# Redesigning a minibinder for a winged helix-turn-helix protein

A phenylalanine on one of the target's helices lay at the heart of this binding site, touched by all three helices of an 82-residue minibinder. The target was a winged helix-turn-helix domain-containing protein from Arcobacteraceae, or possibly a single domain of it.

Target sequence: MYENENEITLTKSERNLLFLLLNNRGKKITHNQIEEFVYSGVAKTSVAIRTLIKRLRAKLPKDTIKNILDEGYYIK

Starting binder: MSSDELSRAEMVRLARIILVSWVAERAEGMLSPENARRALRIAAEDAEEFLRRLEERDPLGDRRGRERLMEEMFQEALRRLQ

Predicted complex (target, then binder):
């Protein structure tokens, strides 16, 4: 199946999150870094951040974004 | 290079998703549906060039530099529609 042919449309937040992860691949990205980079320092609940990760994950190839303990994420 | 890093093909695939999403957003309400599809096709074809420019200009990239590059590539796509 041609997954890369799907209508992939990222929101601004999803696009900025993906850039953050790519610029820091191999390194843990925390909720605080997501707040600073994606939301310009505006406080977000952990639920809101996990929801953003989930939405971005649904639009990427599987296993692109990995979890690390203590609410961390990374791309290898 | 570490074997844990993304392959070149995987990087290009992610770059494609990013650029196409920018072009789709920029084309909305600006271009006819047909021209929007053409612009998206051009962006998808240009994904490898987008990644190369990202790596040349600002490998760590800030938000503003990335947005400027994506906008430049959108404008290039517009010129090719003419």

All structures and binding outcomes described here were predicted by computation, not measured. Each step made one or two swaps in the binder, starting from the best design so far, and was judged against that design.

## Step 1: Ser2→Pro and Arg63→Pro

The binder was changed at Ser2, a loop residue with no lasting target contact, and at Arg63 in helix 3, which hydrogen-bonded to target Ser40. No net effect on predicted binding followed, and neither swap was kept.

Neither proline engaged the target, while binder Met11 gained contact with target Leu22. The bond to Ser40 appeared dispensable.

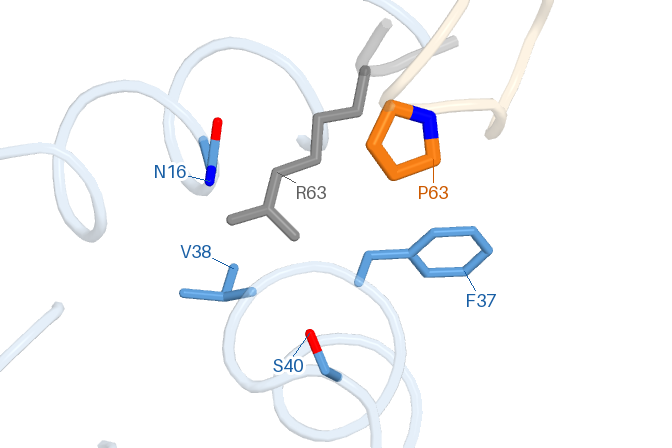
Arg63→Pro, with the old side chain gray, the new one orange, and target Asn16, Phe37, Val38 and Ser40 blue. In every panel, a dashed line is a polar contact in that particular model; some don't hold up in repeat predictions, and the text doesn't count them.

## Step 2: Phe50→Ala and Glu67→Lys

Binder Phe50 in helix 2 grazed target Phe19, and Glu67 in helix 3 had no steady target partner. Considered together, the swaps greatly worsened predicted binding and were dropped.

The binder could no longer be placed reliably. Removing the ring may have left a cavity between its helices, although the charge reversal could also have contributed.

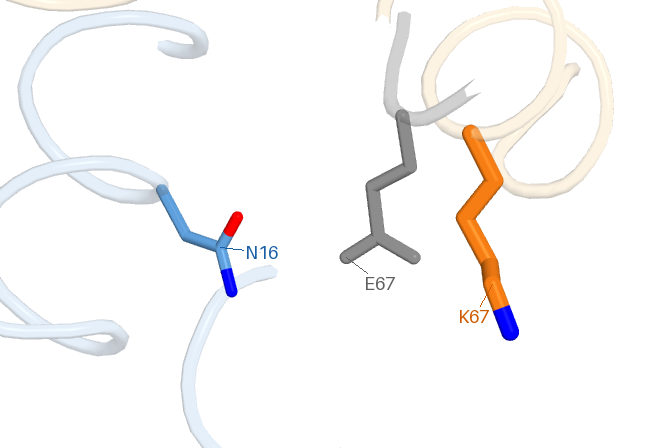
Glu67→Lys, with target Asn16.

## Step 3: Trp22→Glu and Phe50→Tyr

Binder Trp22 in helix 1 rested against target Arg15, while Phe50 brushed target Phe19. With both swaps in place, the modelled binder underperformed the best design so far and was set aside.

Glu22 formed a salt bridge with Arg15, and Tyr50 still only brushed Phe19. Helix 3 lost contacts with target Phe37 and Ser40. An exposed charge pair may have been a poor substitute for aromatic packing, but neither swap was tested alone.

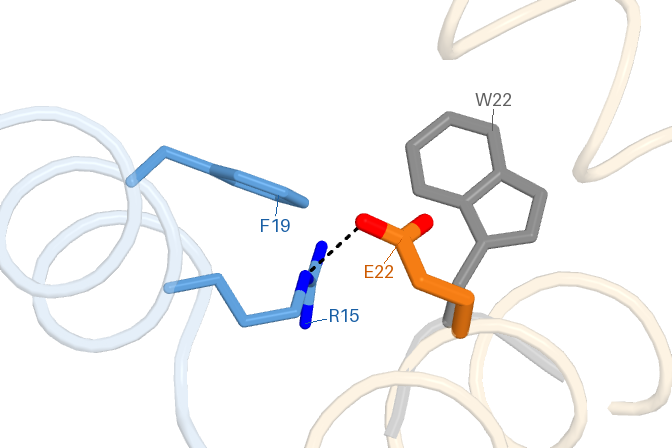
Trp22→Glu, with target Arg15 and Phe19.

## Step 4: Trp22→Tyr

The binder tryptophan lying against target Arg15 next became tyrosine. The computed outcome was strongly positive for binding, and this became the best design so far.

Tyr22 still lay against Arg15, as aromatic rings often do with arginine's flat, charged end. Binder Phe50 now pressed on target Phe19, and binder Leu54 on target Asn23. The smaller ring probably let helix 2 settle closer.

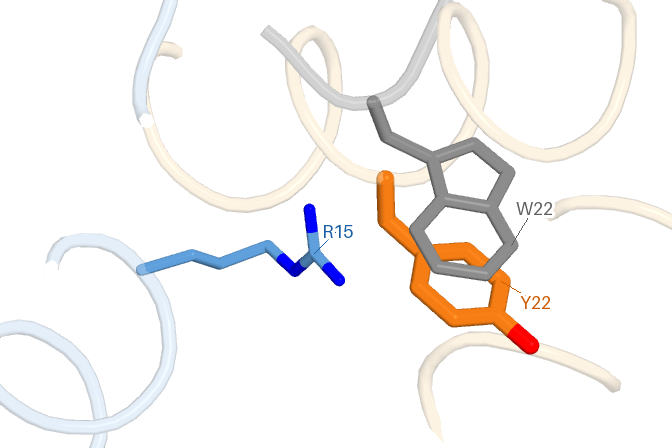
Trp22→Tyr, with target Arg15.

## Step 5: Asp4→Leu and Arg63→Asn

Asp4, in the binder's opening loop, lightly touched target Lys76, and Arg63 bonded to target Ser40. These swaps left predicted affinity far lower and were discarded.

Leu4 remained marginal, while Asn63 met target Asn16 and bonded to the backbone of target Phe37. Despite a new salt bridge to target Lys12, the binder lost Ile18 and Ser21 contacts with target Arg15, and Leu54 packing against target Asn23. Those losses may have outweighed the gains.

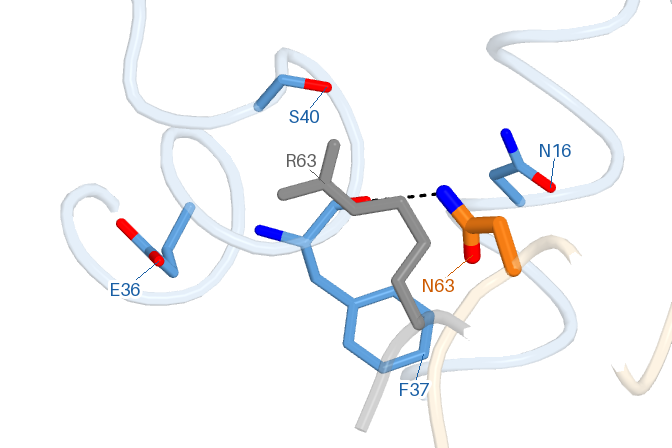
Arg63→Asn, with target Asn16, Glu36, Phe37 and Ser40.

## Step 6: Leu51→Ile

Binder Leu51 in helix 2 only just reached target Leu22. Introducing isoleucine sharply lowered predicted binding, so leucine stayed.

Ile51 made no steady target contact, and binder Leu54 stopped packing against target Asn23. Isoleucine branches nearer the backbone than leucine, which may have disturbed the seating of the helix.

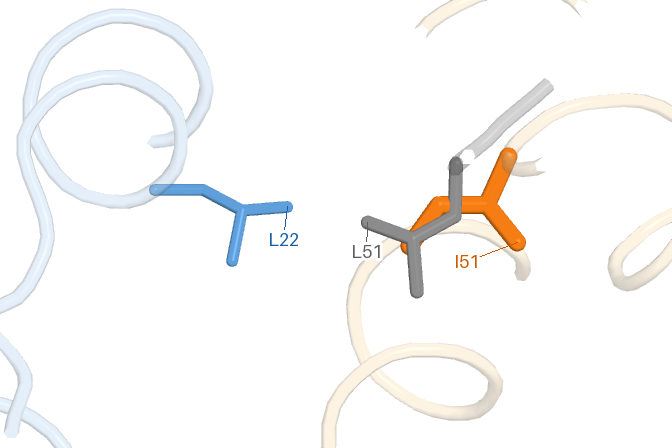
Leu51→Ile, with target Leu22.

## Step 7: Glu25→Asp and Leu54→Arg

The binder was altered at Glu25 in helix 1, salt-bridged to target Arg15, and at Leu54 in helix 2, nestled among target Phe19, Leu22 and Asn23. Severe impairment of predicted binding followed, and both swaps were rejected.

Asp25 kept the bridge. Arg54 still touched Phe19 and Asn23 but lost Leu22, suggesting that a charged side chain suited this largely nonpolar patch poorly, though the shorter acid may also have mattered.

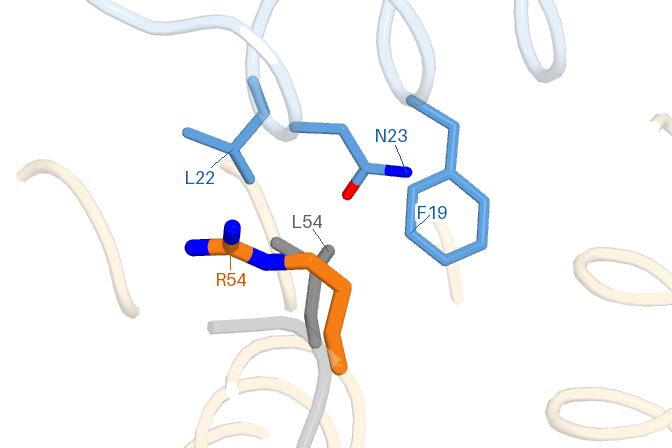
Leu54→Arg, with target Phe19, Leu22 and Asn23.

## Step 8: Asp58→Pro and Asp62→Ser

In the binder loop between helices 2 and 3, Asp58 skimmed target Asn23 and Asp62 had no stable target contact. Taken together, the swaps improved predicted binding and were carried forward.

Neither new residue added contacts. Elsewhere, binder Glu25, Leu51 and Leu60 gained packing against target Lys12, Leu22 and Phe37, respectively, while helix 3 lost contacts with target Phe37 and Ser40. A stiffer, less negative loop may have positioned its neighbors better.

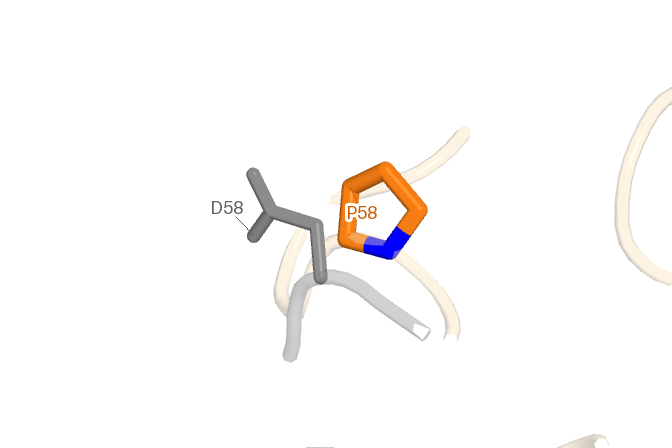
Asp58→Pro, with no target residue near enough to draw.

## Step 9: Ile17→Arg

Binder Ile17 in helix 1 leaned on target Ile8 and Leu10. With arginine in place, the binder roughly matched the best design so far in predicted binding, and the swap was not adopted.

Arg17 retained Leu10, formed a salt bridge with target Glu7 and bonded to the backbones of target Ile8 and Lys59. The cost of stripping water from these polar groups may have cancelled the benefit.

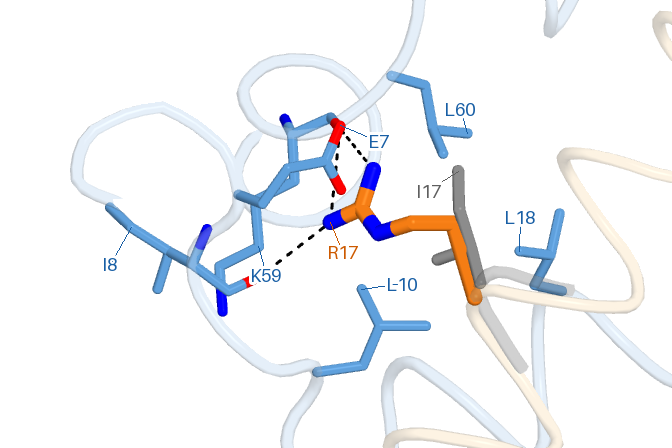
Ile17→Arg, with target Glu7, Ile8, Leu10 and Lys59.

## Step 10: Leu6→Asp and Ser21→Val

Binder Leu6, in the opening loop, touched target Ile75 and paired its backbone with target Lys76. Ser21 in helix 1 hydrogen-bonded to target Arg15 and the backbone of target Leu10. The computed outcome of replacing both was strongly negative for binding, and neither swap was retained.

No dependable binding arrangement emerged. Aspartate put charge beside a nonpolar side chain, and valine removed a bonding hydroxyl; either could have been responsible.

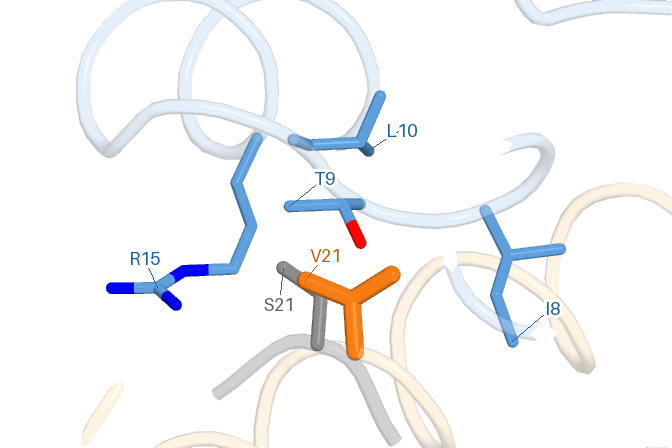
Ser21→Val, with target Ile8, Thr9, Leu10 and Arg15.

## Step 11: Ile18→Phe and Pro59→Ala

Binder Ile18 in helix 1 sat against target Arg15, Leu18 and Phe19, and the loop backbone at Pro59 bonded to target Asn24. The swaps appeared to leave modelled affinity much lower and were dropped.

Phe18 kept the same partners, but Ala59 lost the bond, and binder Leu51 and Leu60 lost their packing against target Leu22 and Phe37. Crowding by the ring or a looser loop could have shifted the fit.

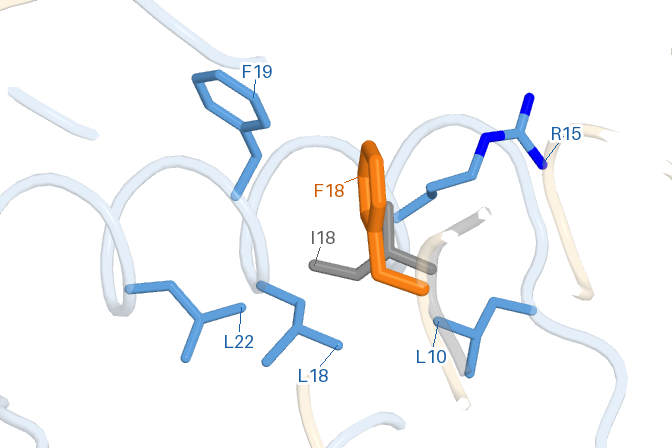
Ile18→Phe, with target Leu10, Arg15, Leu18, Phe19 and Leu22.

## Step 12: Ile17→Arg and Met70→Tyr

Binder Ile17 contacted target Ile8 and Leu10, while Met70 in helix 3 lay against target Arg15 and Phe19. Introducing both swaps raised predicted binding, giving a new best design so far.

Arg17 repeated its contacts from step 9. Tyr70 stayed against Phe19 and added a hydrogen bond to target Asn16. Because arginine alone had made little difference, the gain probably came from tyrosine's ring and hydroxyl, perhaps in cooperation with Arg17.

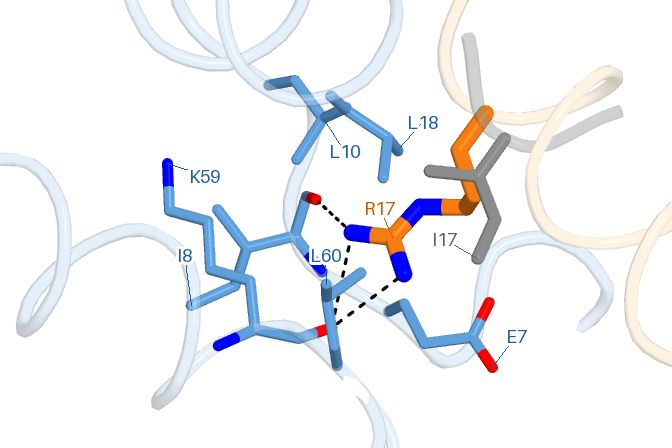
Ile17→Arg, with target Glu7, Ile8, Leu10 and Lys59.

## Step 13: Glu5→Val and Arg66→Leu

The binder was changed at loop residue Glu5, which touched target Lys76, and at Arg66 in helix 3, which lay along target Asn16 and Phe19 and bonded to the backbone of target Phe37. Predicted binding was heavily impaired, and the swaps were discarded.

Val5 still touched Lys76. Leu66 met Phe19 and Phe37 but could not supply the hydrogen bond, and binder Arg57 lost its hold on target Phe19 and Asn23. The missing polar links may have mattered, as may the lost negative charge near Lys76.

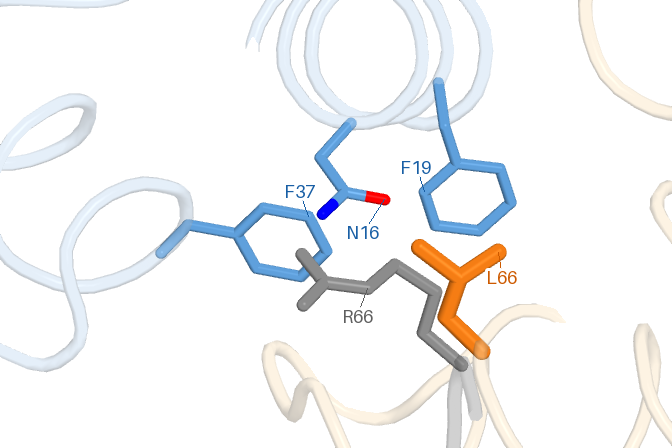
Arg66→Leu, with target Asn16, Phe19 and Phe37.

## Step 14: Arg63→Glu

Binder Arg63 now bonded to the backbone of target Glu36 and touched target Phe37 and Ser40. Reversing its charge tended to leave predicted binding alone, so arginine remained.

Glu63 hydrogen-bonded to Ser40, and binder Arg66 gained a bond to target Asn16. Charge at position 63 seemed unimportant.

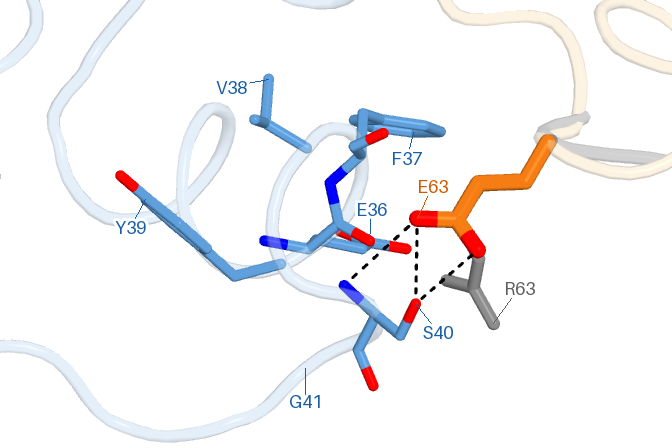
Arg63→Glu, with target Glu36 through Gly41.

## Step 15: Met11→Ala and Arg57→Ile

Binder Met11 in helix 1 covered target Leu22 and Arg25, while loop residue Arg57 touched target Phe19 and bonded to target Asn23. With both swaps in place, the modelled binder about equalled the best design so far, which stood.

Ala11 scarcely reached its partners, but binder Leu6 picked up Arg25. Ile57 kept Phe19 and bonded to Asn23 through the backbone. These substitute contacts may have covered the losses.

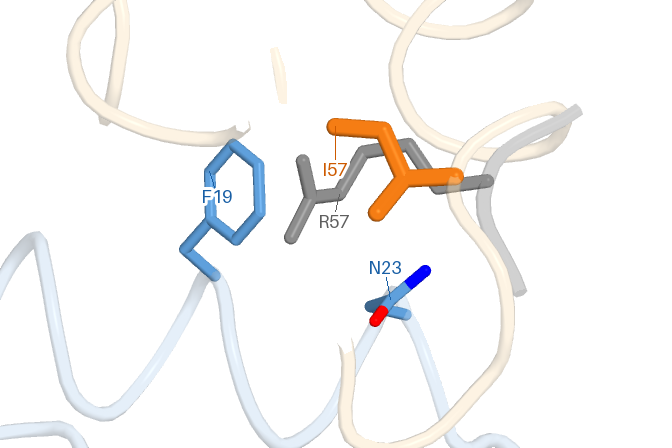
Arg57→Ile, with target Phe19 and Asn23.

## Step 16: Arg63→Phe

Binder Arg63, in contact with target Glu36, Phe37 and Ser40, was exchanged for phenylalanine. The computed outcome was essentially flat for binding, and the swap was not kept.

Phe63 touched only Ser40, and binder Arg66 again bonded to target Asn16. The contacts of Arg63 apparently contributed little.

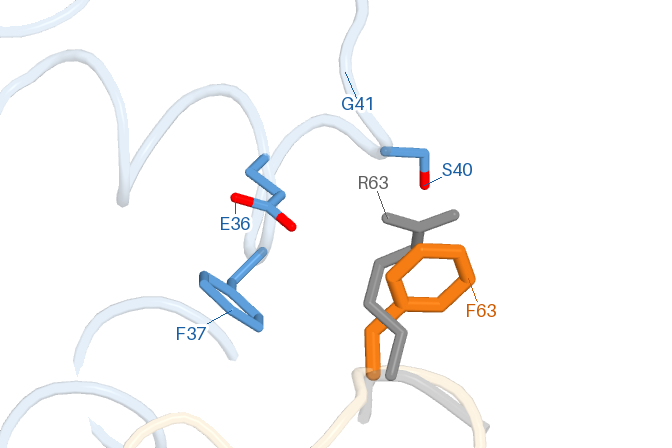
Arg63→Phe, with target Glu36, Phe37, Ser40 and Gly41.

## Step 17: Arg37→Leu and Phe50→Arg

In binder helix 2, Arg37 grazed target Tyr2 and Phe50 pressed on target Phe19. Replacing them seemed to leave predicted affinity far lower, and both swaps were rejected.

Leu37 settled against Tyr2, but Arg50 lost Phe19, and binder Ser21 let go of target Arg15. Loss of the ring was a plausible cause, as in step 2, although position 50 was never changed alone.

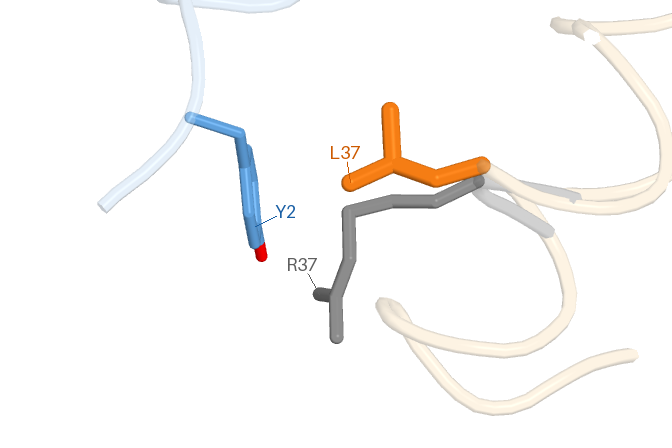
Arg37→Leu, with target Tyr2 and the old binder superimposed on the new pose.

## The best design

The design from step 12 was the best overall, carrying Ile17→Arg, Trp22→Tyr, Asp58→Pro, Asp62→Ser and Met70→Tyr. It was predicted to bind far better than the starting binder, with a confidently modelled interface.

Final binder: MSSDELSRAEMVRLARRILVSYVAERAEGMLSPENARRALRIAAEDAEEFLRRLEERPPLGSRRGRERLYEEMFQEALRRLQ

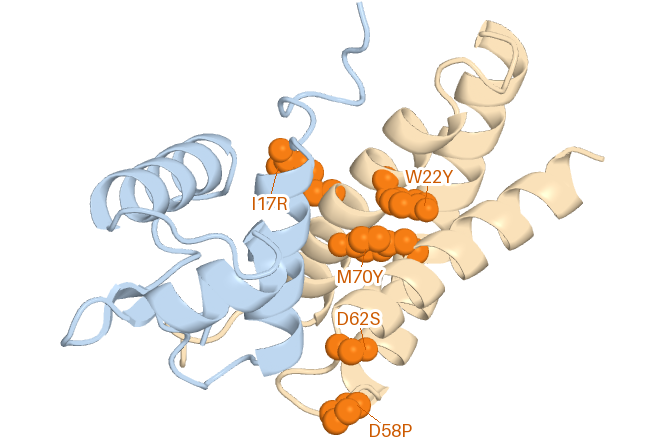
The final complex, with the target pale blue, the binder pale orange, and side chains that differ from the start as orange spheres.

## What this target wants from a binder

The predictions favored a nonpolar cradle around target Phe19 and neighboring Leu18 and Leu22, built from binder Leu14, Ile18, Phe50, Leu54, Leu69 and Tyr70, whose hydroxyl could also serve target Asn16. At target Arg15 they favored tyrosine at binder position 22, the clearest single gain, flanked by hydrogen-bonding Ser21 and acidic Glu25. The binder loop did better with Pro58 and Ser62 together. At the edges, the favored design kept nonpolar Leu6 against target Ile75, and Arg66 bonded to the target backbone.

Binder position 17 accepted isoleucine or arginine, positions 11 and 57 tolerated alanine and isoleucine, and position 63 accepted several chemistries.

The predictions disfavored isoleucine at binder position 51. Paired swaps, which could not assign individual blame, also warned against removing the ring at 22 or 50, adding charge at 6 or 54, adding bulk at 18, and making 4, 21 or 66 nonpolar. Extra salt bridges did not reliably improve predicted binding.